# A nanobody against a Mesorhizobium DUF982 protein

The nanobody covered a largely hydrophobic surface of the DUF982 domain-containing protein from Mesorhizobium, made up of a few short strands, a connecting loop and a bordering helix. All structures here were computer models, and all effects on binding were calculated from them rather than measured.

Target sequence: MEAKKFRTPMVIFGASPIGFVLIETMQQASDFLSVHQLRNDSRAWTDAMKHCSGRGNLDNASVAFLAALKGAGISYDPAIVLY

Starting nanobody: EVQLQASGGGLVQAGGSLRLSCAASGRIGSLDLMAWFRQAPGKEREFVTAILWSSGRTSYTDSVKGRFTISRDNAKNTVYLEMNSLKPEDTAVYYCATGRVLSTPGSYRPEYYDYWGQGTQVTVSS

Numbering runs sequentially along each chain, without an antibody scheme. Initially, binder residues L33 (CDR1), L52 and S59 (CDR2) and V101 (CDR3) gathered around target F20, while binder R57 formed a salt bridge with target D77. Each round modified the parent, the best design so far, and substitutions were kept only where stated.

## CDR3 beside target L22 and Q28

Round 1 introduced S103T, and computed binding was essentially unchanged. Serine had hydrogen-bonded to target Q28. Threonine, larger by a methyl group, rested against Q28 and L22 without that bond, while binder Y112 gained a hydrogen bond to the target F20 backbone. These gains and losses may have cancelled.

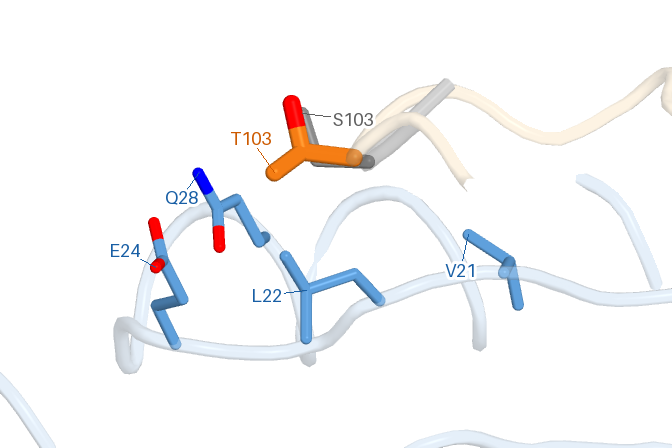
S103T beside target L22 and Q28, with the old side chain gray, the new one orange and target residues blue. In every panel, a dashed line is a polar contact in that particular model; the text follows the consensus of the predictions, so the two can differ.

In round 2, L102H with S103Q ranked level with the parent. Position 102 kept its hydrogen bond to target L22, a backbone pairing that needs no particular side chain. Glutamine touched target Q28 without hydrogen-bonding to it. New contacts from binder S30 to target I80 and L82, and from binder L52 to target V11, brought no net advantage.

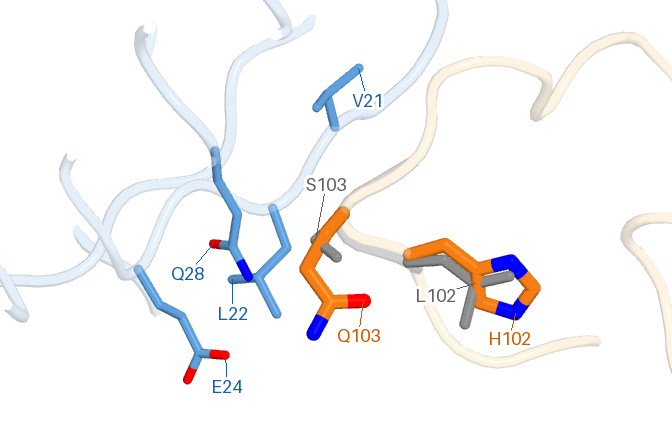
L102H and S103Q near target L22, E24 and Q28.

## CDR2 and CDR3 around target F20 and V21

Round 3 combined L52I and T58R, which ranked far worse. Leucine had lain against target F20, whereas threonine only grazed F13 and F20. The variant could not be placed reliably on the target. Branching near the backbone at 52 may have spoiled the fit, but the added charge at 58 could also have mattered.

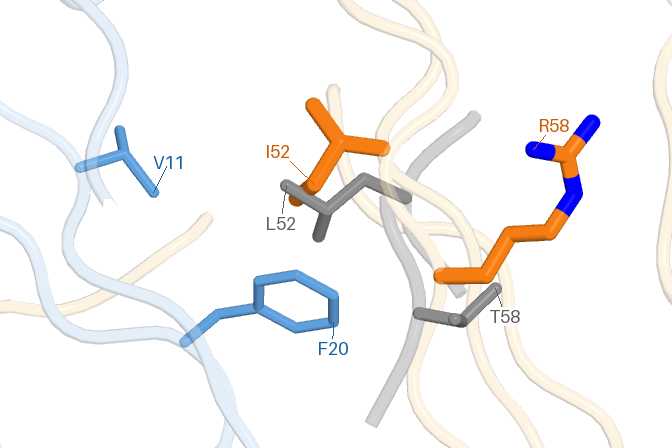
L52I and T58R with target V11 and F20.

For S55G and S59T, in round 4, the predicted effect was neutral. Glycine gave up a marginal contact with target D77. Threonine lost serine's hydrogen bond to the target G14 backbone but lay against G19 and F20. Binder R57 shifted its packing from target D77 to F20, and binder L52 and V101 reached target L82, perhaps compensating.

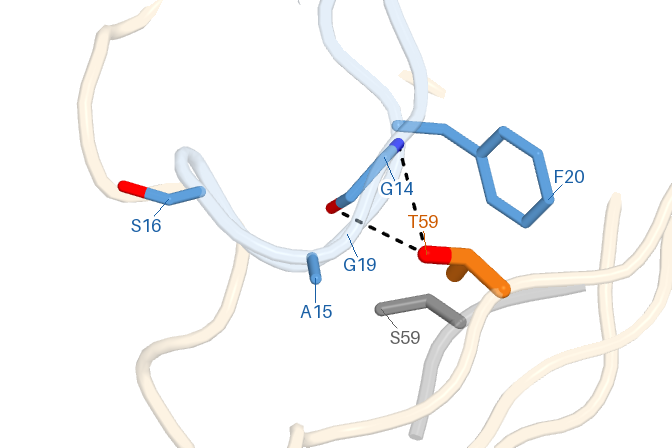
S59T beside target G14, G19 and F20.

Round 5 tried P105T, which underperformed in silico. This CDR3 proline had only brushed target V21, and the variant had no dependable pose, so contacts did not explain the decline.

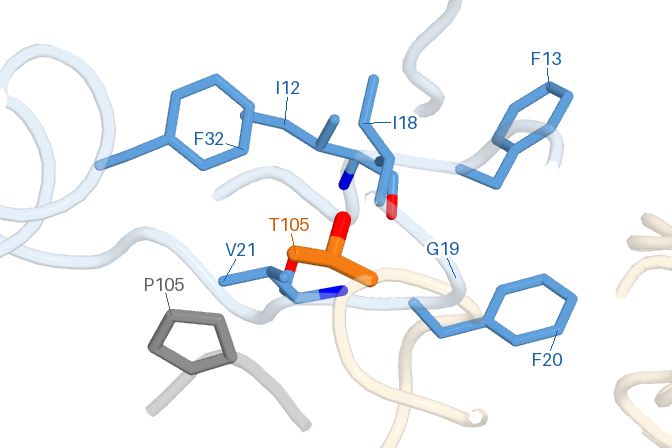
P105T overlaid on the parent's pose, near target I18, F20 and V21.

With L52H and S59D in round 6, computed binding went down sharply. Both original residues had touched target F20, and S59 had hydrogen-bonded to the target G14 backbone. No convincing complex emerged. Burying polar histidine or charged aspartate beside a phenyl ring was plausibly costly, though their effects were not separated.

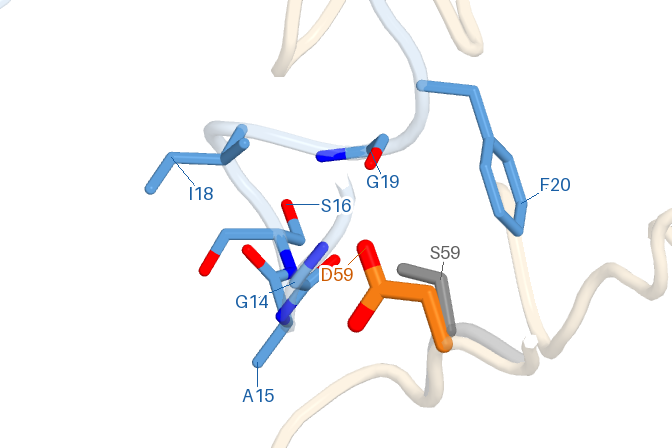
S59D overlaid on the parent's pose, beside target G14, S16 and F20.

## CDR3 along the target's strand and loop

Round 7 introduced L102R, which outperformed the parent in silico and was kept. Arginine preserved the backbone hydrogen bond with target L22 and added no contact of its own. Elsewhere, binder L31 gained contact with target V81, and binder L52 with target V11. The benefit may therefore have been indirect, through a small shift in how the loops sat.

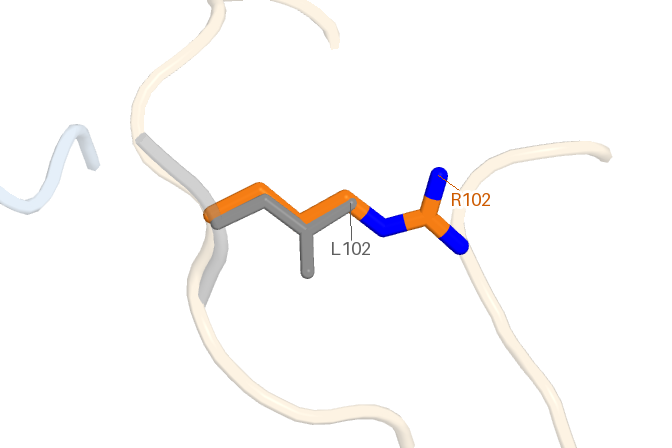
L102R, with no target residue close enough to be drawn.

Round 8 repeated P105T on the new parent, and the ranking held steady. Threonine exchanged proline's glancing contacts with target P17, I18 and V21 for packing against H36, while binder L31 lost target V81. The contrast with round 5 suggested that this substitution's effect depended on the surrounding loop.

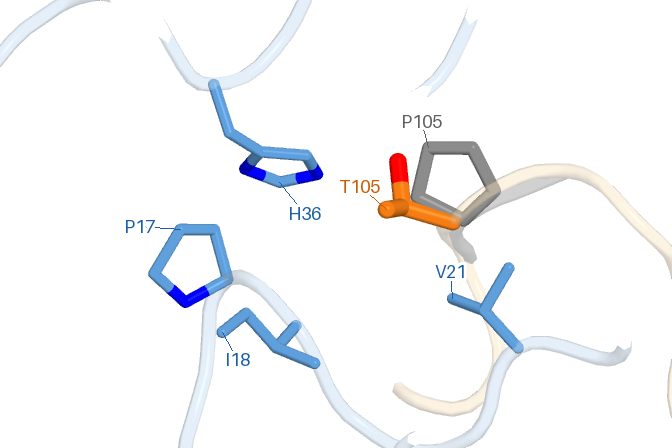
P105T among target P17, I18, V21 and H36.

Y108L, in round 9, left computed binding about where it was. Tyrosine had rested on target P17, and leucine touched both S16 and P17. An aliphatic side chain apparently covered this loop as well as a ring did.

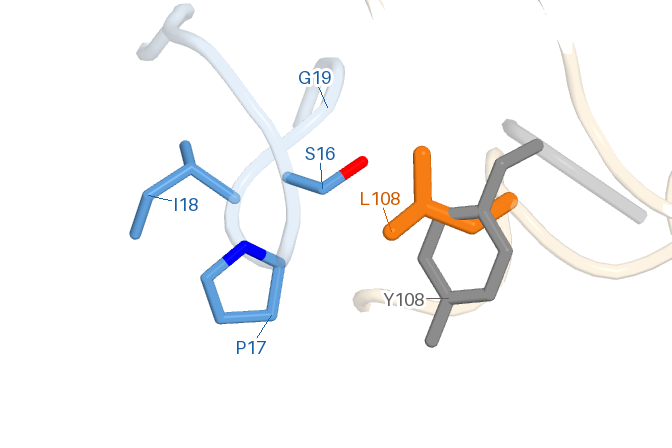
Y108L beside target S16 and P17.

## The binder loops around target V11 and L22

Round 10 paired L31F with R57P, and the predicted effect was negative. In CDR1, phenylalanine kept target L22 but traded V81 for V11. In CDR2, proline still touched target F13 and D77 but could not form the salt bridge. Either loss might have outweighed a new hydrogen bond from binder S55 to target D77.

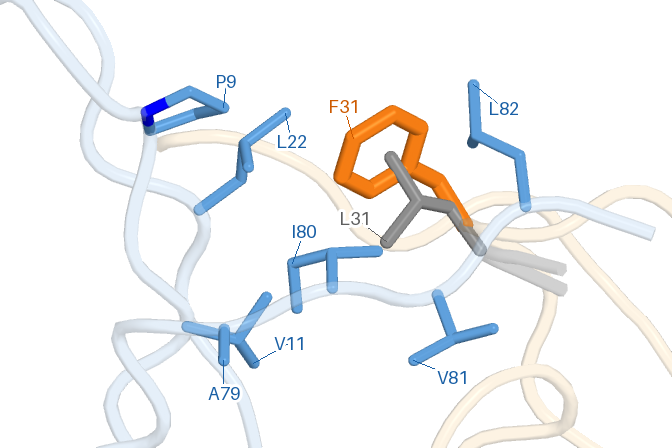
L31F among target V11, L22 and V81.

In round 11, L52F with S103D underperformed heavily in silico. Leucine had fitted against target V11 and F20, and serine had bonded to Q28, but the variant's placement was uncertain. Crowding by the ring and repulsion between aspartate and nearby target E24 were both possible causes.

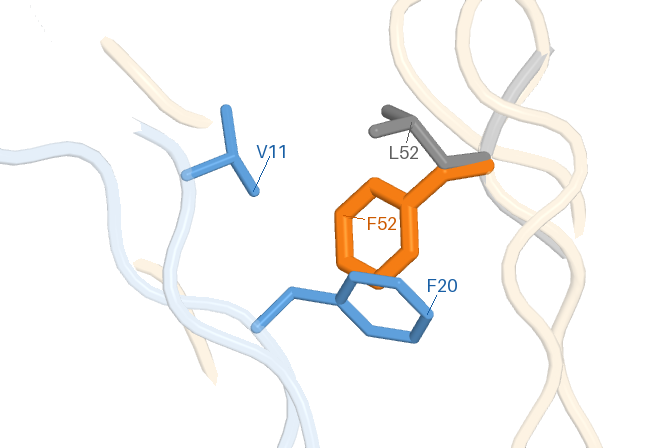
L52F overlaid on the parent's pose, with target V11 and F20.

Round 12 tested S103L alone, and it ranked far worse. No trustworthy pose was found. Leucine lacks the hydroxyl that had bonded to target Q28, yet earlier threonine and glutamine variants had lost that bond at no net cost. Its bulky, forked, nonpolar end seemed a likelier problem.

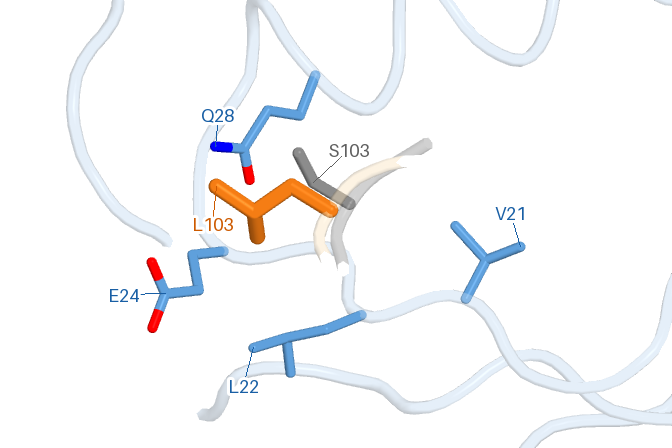
S103L near target L22, E24 and Q28.

L31I and P105V, in round 13, had a strongly negative predicted effect. Leucine had contacted target L22 and V81, while proline skimmed P17, I18 and V21. Both replacements branch near the backbone and might have reshaped their loops, but without a reliable pose the cause remained open.

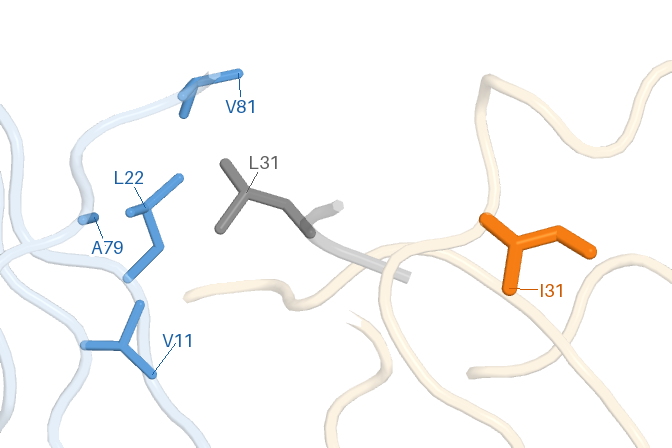
L31I overlaid on the parent's pose, near target V11, L22 and V81.

Round 14 made T58F and R102L, and computed binding went down. Position 58 still only grazed target F20, and 102 kept its backbone bond to target L22. However, binder L31 lost target V81 and binder L52 lost target V11. This mirrored round 7 and pointed to the removal of arginine, although T58F may have contributed.

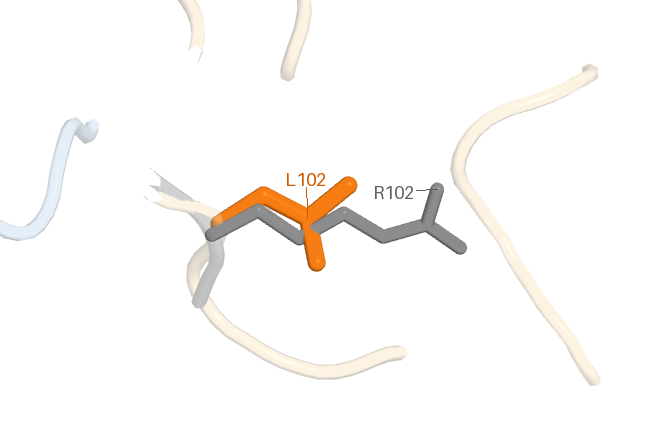
R102L, with no target residue within drawing distance.

In round 15, L31Y ranked worse than the parent. Tyrosine retained target L22 and reached P9 and V11 but left V81, while binder S55 gained a hydrogen bond to target D77. As with phenylalanine, the ring appeared to redirect CDR1, and the added contacts did not mean a better fit.

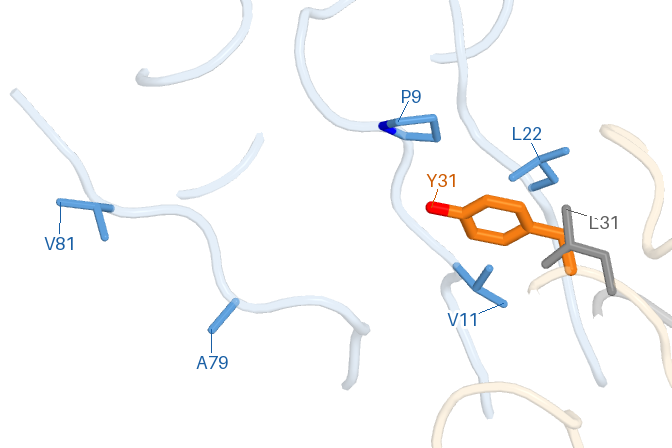
L31Y among target P9, V11, L22 and V81.

## CDR3 facing target Q28 and H36

Round 16 combined S103T and Y112R; the predicted effect was positive, and both were carried forward. Threonine again exchanged the hydrogen bond to target Q28 for packing against L22 and Q28, and binder P105 settled against target V21. Tyrosine at 112 had brushed target F20, whereas arginine made no lasting contact. Since S103T alone had been neutral on an earlier parent, the gain could have come from Y112R, the pairing or the changed background.

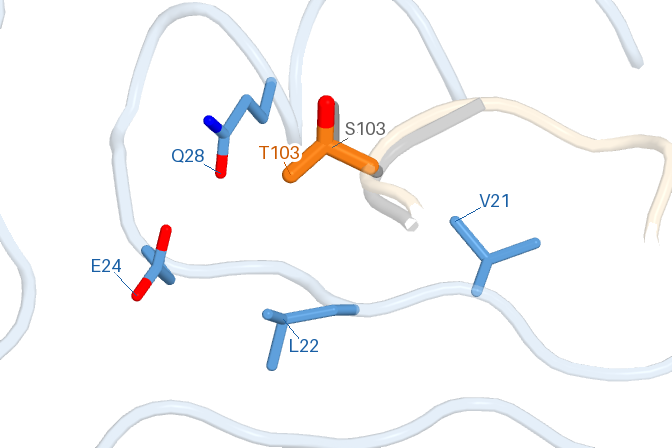
S103T with target V21, L22 and Q28.

With D32Y and P105T in round 17, computed binding went up, and both were kept. Threonine left proline's contact with target V21 to lie against I18 and hydrogen-bond to H36, a setting suited to its methyl and hydroxyl groups. Binder S59 also gained a hydrogen bond to the target S16 backbone. Position 32, which had touched target L82 at the start, made no steady contact in either parent or variant. The contacts pointed to T105, but an indirect contribution from Y32 could not be excluded.

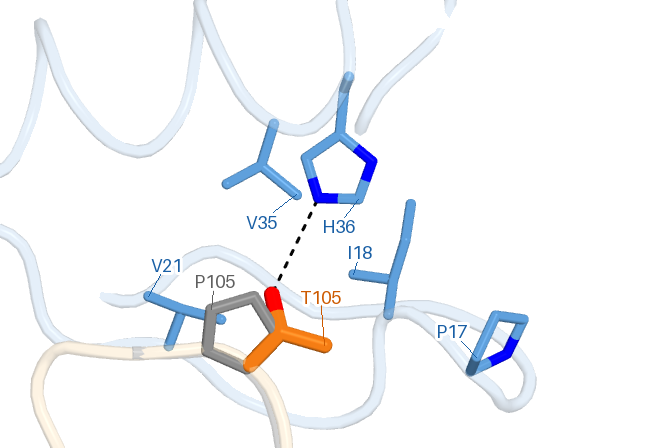
P105T beside target I18, V21 and H36.

## The whole interface

The best design carried D32Y, L102R, S103T, P105T and Y112R. It ranked far better than the starting nanobody, and its interface was predicted with confidence.

Final nanobody: EVQLQASGGGLVQAGGSLRLSCAASGRIGSLYLMAWFRQAPGKEREFVTAILWSSGRTSYTDSVKGRFTISRDNAKNTVYLEMNSLKPEDTAVYYCATGRVRTTTGSYRPERYDYWGQGTQVTVSS

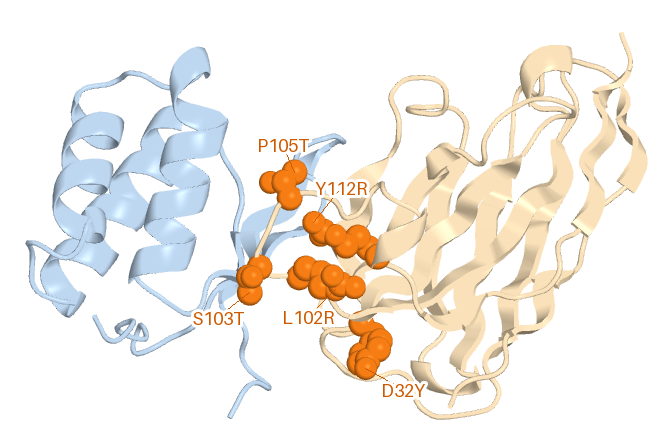
The final complex, with the target pale blue, the binder pale orange and side chains that differ from the start as orange spheres.

The predictions favored a binder that surrounded target F20 with aliphatic side chains at L33, L52 and V101. Polar contacts framed this core: binder R57 paired with target D77, while binder S59, R102 and S107 hydrogen-bonded to the target's backbone. Arginine was preferred to leucine at 102, and either tyrosine or leucine at 108 could cover target P17. Small threonines at 103 and 105 suited the mixed polar and nonpolar surfaces near target Q28 and H36, although each was favored only alongside another substitution.

The clearest things to avoid were leucine at 103 and tyrosine at 31, each disfavored on its own. Every variant that replaced binder L31 or L52 ranked worse, as did the one that removed the R57 salt bridge. Most of those carried a second substitution, so the case for preserving these residues remained an inference.